Fitting a nanobody to a Paenibacillus metallophosphoesterase

How does a binder cover a surface where greasy side chains lie among polar groups? Burying hydrocarbon is generally favorable, but a polar group that gives up its water needs a new partner. This site on a Paenibacillus metallophosphoesterase, made mostly of strands with a stretch of helix, poses both problems to a nanobody. All structures and effects on binding described here are computed, and none has been measured.

The target sequence is: MNMTQPIQEQDRFVQKEGHLVSDMGGEKVMMSIQSGRYYNLGSTGGHIWELIAEERTLAELVDALASEYEIEPEICRVQVVQFLEHLTREGLINVTRGA

The starting nanobody is: ELQLVESGGGLVQAGGSLTVSCAASGRISRYVFMAWSRQAPGKERELVAGISTDGRTLYADTVKGRFTISRDNAKNTLYLQMNSLKPEDTAMYYCAAVRIAIRGFIETYPYWGQGTQVTVSG

Residues are numbered sequentially along each chain, without an antibody scheme. Each step is compared with the baseline, the best design up to that point.

What does L58S do in CDR2, the binder's second recognition loop? By the model, binding is about as likely as before. Leucine rests against the target's Gly18, His19, Leu20 and Ile33, while serine keeps Leu20 and hydrogen bonds to the Gly18 backbone. That bond may offset the lost packing. The baseline keeps leucine.

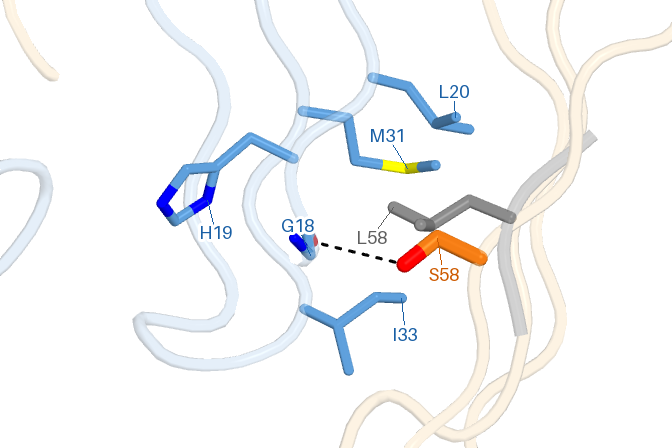
L58S is shown with the old side chain gray, the new one orange, and target residues including Gly18, Leu20 and Ile33 blue. Dashes in these pictures mark polar contacts in a single prediction; some don't hold up in repeat predictions, and the text doesn't count them.

How does F33Y fare in CDR1? The predicted chance of binding hardly moves, so phenylalanine stays. Its ring lies against the target's Leu20, Ser22, Val29, Met30, Met31 and Tyr38. Tyrosine preserves much of this, loses Tyr38, and adds hydrogen bonds to Ser22 and nearby target backbone. These may only repay the cost of taking the hydroxyl out of water.

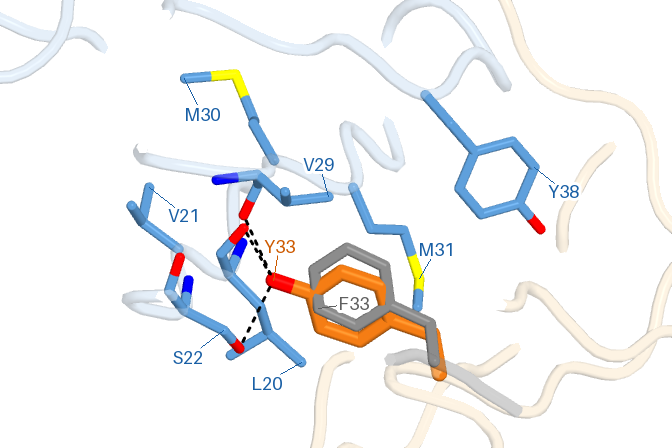
F33Y is shown among target residues including Leu20, Ser22, Val29 and Met31.

What about F33N at the same position? This variant is far less likely to bind, by the model, and is set aside. No reliable bound arrangement emerges, so there are no new contacts to inspect. Since both aromatic residues serve, the likely explanation is that small, polar asparagine cannot cover this largely hydrophobic patch.

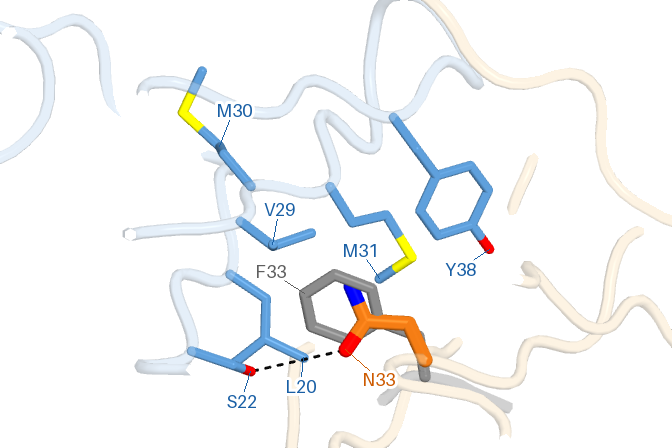
F33N is shown with target residues including Leu20, Val29, Met31 and Tyr38.

Back in CDR2, what comes of L58W? The model makes binding far less likely and cannot place the binder with confidence. Leucine stays. Given that serine is tolerated, the bulky indole may simply lack room where leucine meets the target's His19, Leu20 and Ile33.

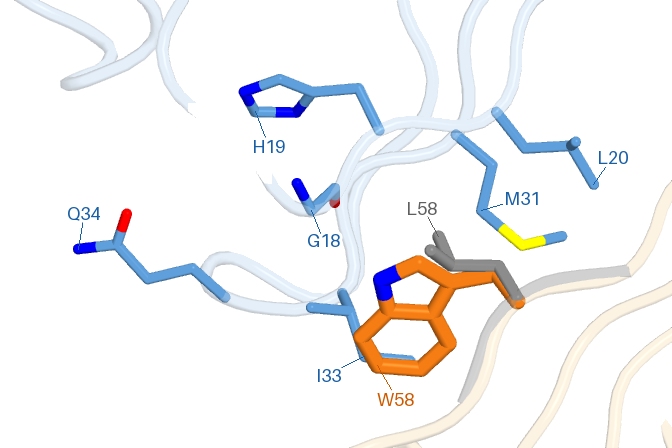
The L58W variant is laid onto the earlier design's pose, near target His19, Leu20, Ile33 and Gln34.

What happens when R56I removes a charge from CDR2? The design is about equally likely to bind in the prediction, and the baseline stands. Arginine touches the target's Leu20 and hydrogen bonds to the backbone of its Val21. Isoleucine retains only the Leu20 contact, suggesting that the bond contributes little.

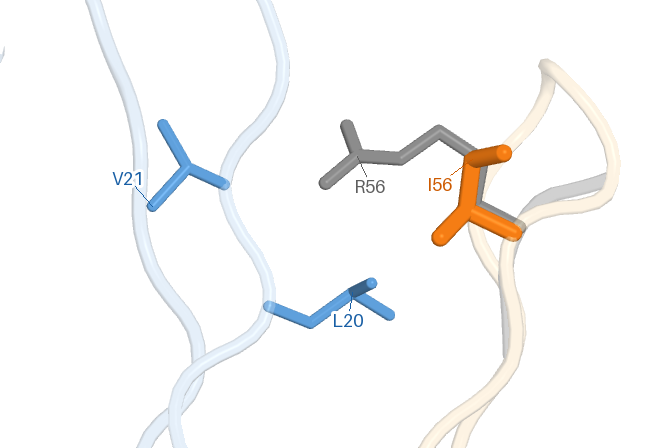
R56I is shown beside target Leu20 and Val21.

And R56Y, which puts a ring there? Modelled binding is again no more or less likely, so arginine remains. Tyrosine only grazes the target's Leu20, while contacts shift elsewhere, with the binder's Phe105 reaching target Leu92. Such different side chains performing alike suggests that position 56 carries little of the interface.

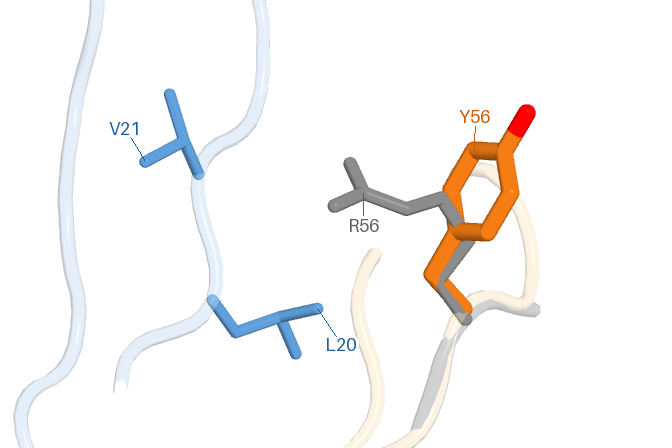
R56Y is shown beside target Leu20 and Val21.

In CDR3, what is the effect of I106G? The design becomes far more likely to bind, by the model, and is the new baseline. Isoleucine lies against the target's Arg37, Tyr39 and Glu90. Glycine gives up those contacts and forms a backbone-to-backbone hydrogen bond with target Asn40, to which the backbone of binder Ile102 now bonds too. Removing a branched side chain plausibly lets the loop settle against the target strand, although room and flexibility cannot be separated as causes.

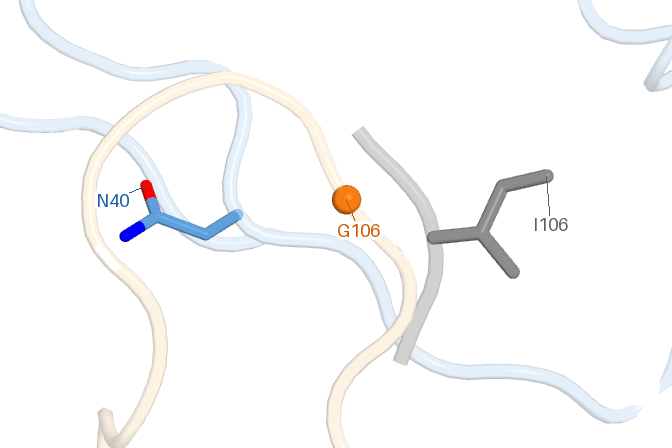
I106G is shown at target Asn40, with the earlier binder laid onto the variant's pose.

How does the site respond to S52D in CDR2? Binding is more likely in the model, and the substitution joins Gly106 in the baseline. Serine scarcely reaches the target's Leu20 and Ser22, whereas aspartate presses against Leu20 and hydrogen bonds to Ser22. Its extra length probably brings a good acceptor within range of the target's hydroxyl.

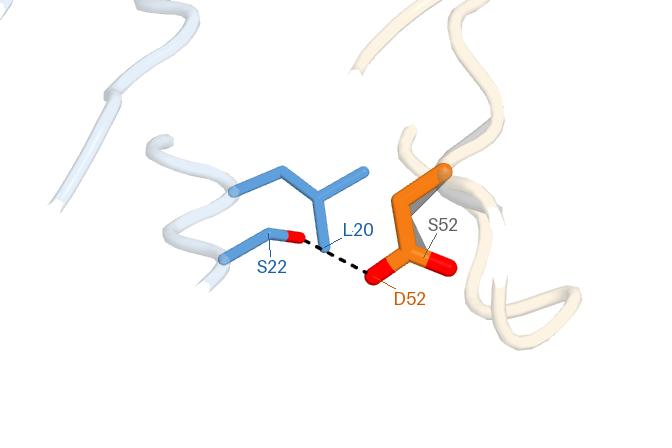
S52D is shown with target Leu20 and Ser22.

What follows from I102S in CDR3? The computed likelihood of binding is essentially unchanged, and isoleucine is retained. Either residue bonds to the target's Asn40 through its own backbone, which may explain why trading a greasy side chain for a small polar one matters so little.

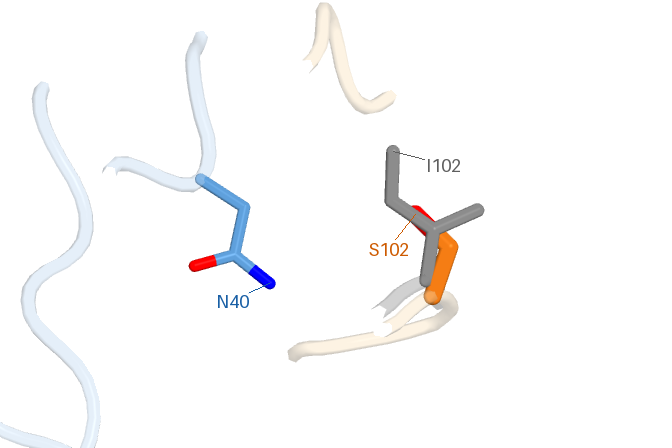
I102S is shown next to target Asn40.

What does L58P do to CDR2? By the model, it leaves the design far less likely to bind, and it is dropped. Proline still touches the target's Leu20, Met31 and Ile33 but loses Gly18 and His19, and the binder's Ala60 parts from target Ile33. Lost packing alone is a weak explanation, because serine sheds contacts harmlessly in the starting design. Proline, with its constrained backbone and missing amide hydrogen, may distort this stretch of the binder.

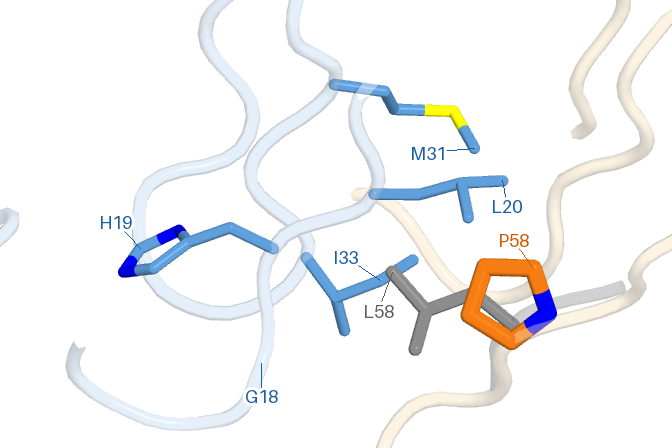
L58P is shown with target Gly18, His19, Leu20, Met31 and Ile33.

Where does I102Q leave the design? It is about as likely to bind as the baseline, according to the model, and is not adopted. Glutamine makes the same backbone bond to the target's Asn40 as isoleucine and serine, supporting the idea that this position works through its main chain.

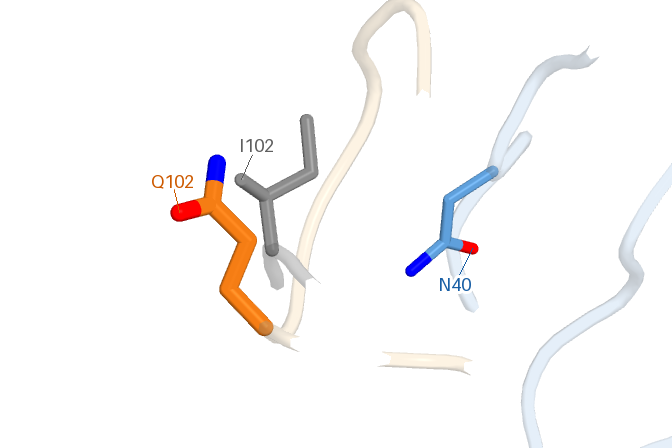
I102Q is shown next to target Asn40.

What happens with F105L, further along CDR3? Predicted binding becomes less likely, so the ring stays. Phenylalanine nestles against the target's Leu41 and its helix residues Phe83, His86 and Leu87. Leucine keeps the helix contacts and gains target Tyr39 and a backbone bond with Asn40, but loses Leu41. The backbone bond from binder Gly104 to target Glu27 also goes, though I102S loses that without harm. The broad aromatic ring probably fills this hollow better.

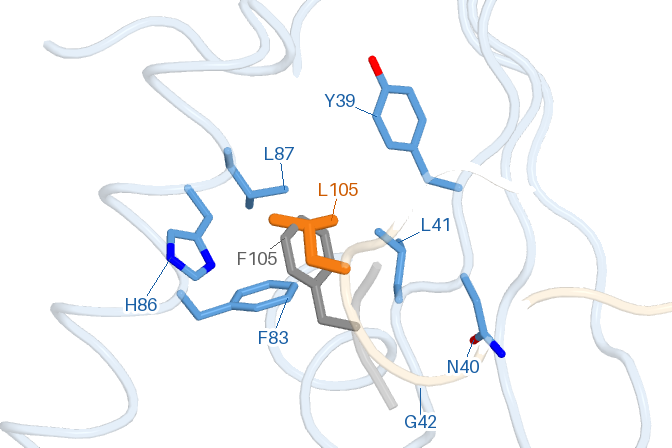
F105L is shown among target residues including Tyr39, Leu41, Phe83, His86 and Leu87.

How does T108L fare in the same loop? The model finds this design far more likely to bind, and it becomes the baseline. Threonine already touches the target's Tyr38 and Tyr39 and pairs its backbone with that of Tyr38. Leucine preserves all this and extends to target Val29 and Asn40. Burying a larger nonpolar surface likely accounts for the gain, which comes despite binder Arg56 losing its bond to target Val21.

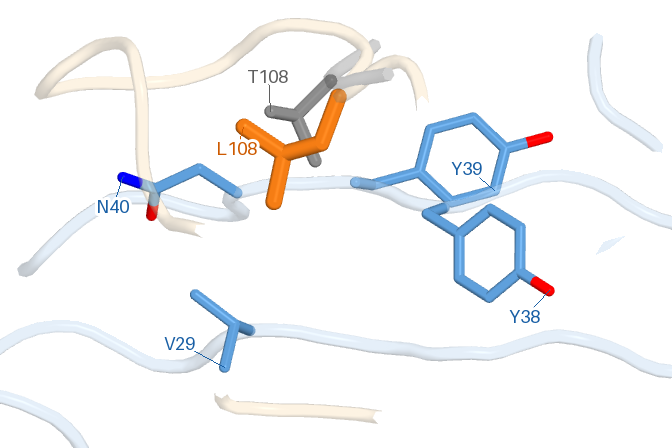
T108L is shown with target Val29, Tyr38, Tyr39 and Asn40.

What about P110A, near the base of CDR3? The variant is less likely to bind by the model's estimate, and proline is kept. Proline lies against the target's Tyr38, which alanine only brushes. Proline rings often sit well on aromatic faces, and this one may also steady the loop.

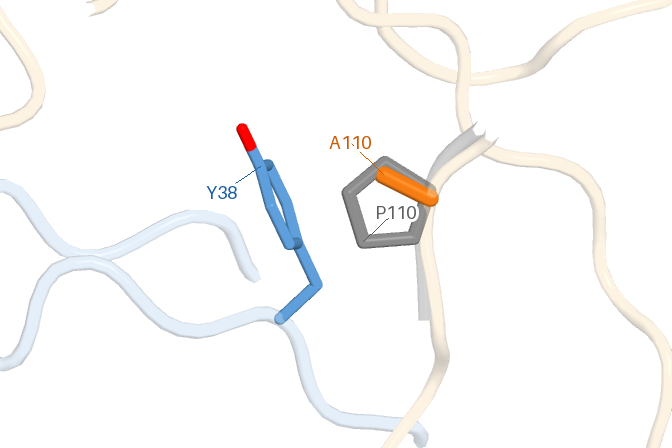
P110A is shown beside target Tyr38.

In CDR1, what does V32Y bring? It lowers the modelled likelihood of binding, so valine remains. Both side chains touch the target's Met24 and Val29, and the contacts do not explain the difference. A compact nonpolar residue may just suit these neighbors better.

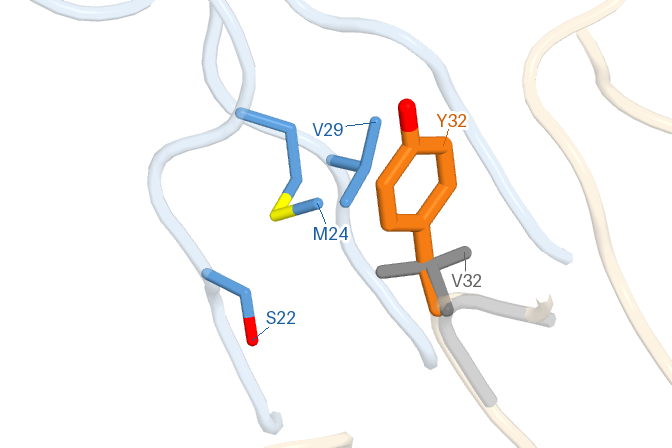
V32Y is shown with target Ser22, Met24 and Val29.

What is the result of G104S in CDR3? Binding is less likely, by the model, and the baseline holds. The glycine backbone hydrogen bonds to the target's Glu27, while serine loses that bond and only skims target Asn40. Since the bond seems dispensable in I102S, the cost may lie in a loop shape that glycine adopts more easily.

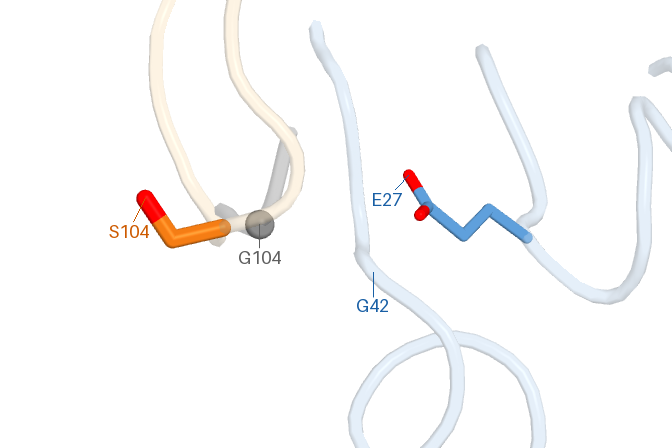
G104S is shown with target Glu27 and Gly42.

How does G50F play out in CDR2? The model rates it far less likely to bind, and glycine stays. Glycine hardly meets the target's Met31, whereas phenylalanine contacts both Met31 and Leu20. However, the binder's Asp52 loses its hydrogen bond to target Ser22 and its contact with Leu20, and binder Leu58 loses target Met31. The ring appears to win its place by displacing useful neighbors.

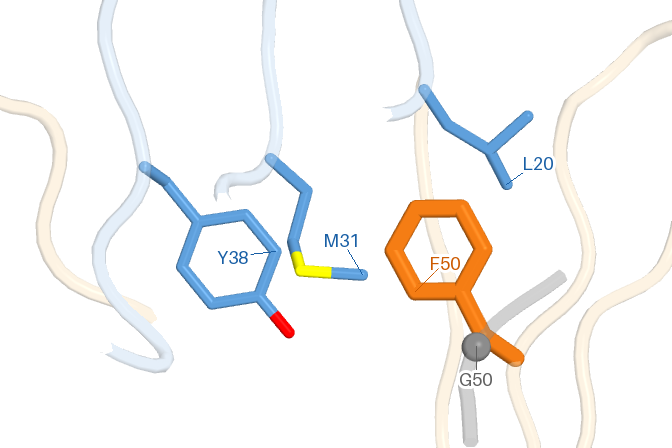
G50F is shown with target Leu20, Met31 and Tyr38.

The best design of the series carries S52D/I106G/T108L. By the model, it is far more likely to bind than the start, and its interface is predicted with confidence.

Its sequence is: ELQLVESGGGLVQAGGSLTVSCAASGRISRYVFMAWSRQAPGKERELVAGIDTDGRTLYADTVKGRFTISRDNAKNTLYLQMNSLKPEDTAMYYCAAVRIAIRGFGELYPYWGQGTQVTVSG

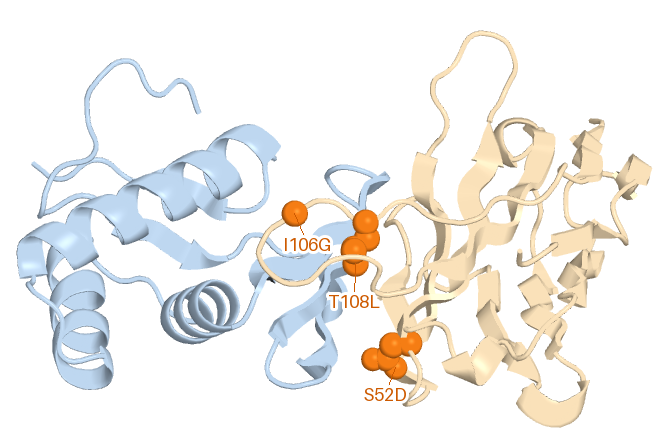
The whole final complex is shown with the target pale blue, the binder pale orange, and the side chains that differ from the start as orange spheres.

What, then, does this target want from a binder? The predictions favor a CDR3 whose backbone hydrogen bonds to the target's Tyr38 and Asn40, with glycine at binder positions 104 and 106. Around that pairing, they favor the binder's Phe105 against the target helix, its Leu108 reaching target Val29, and its Pro110 on target Tyr38. In the other loops, they prefer compact valine at 32, an aromatic ring at 33, and aspartate at 52 to accept a hydrogen bond from target Ser22.

Binder positions 56 and 102 tolerate the replacements tried, and 58 accepts leucine or serine. The predictions advise against a bulky ring at 50 or 58, proline at 58, and a small polar residue such as asparagine at 33. Overall, they favor added bulk where it extends nonpolar contact without crowding neighboring residues or keeping the binder's backbone from the target strand.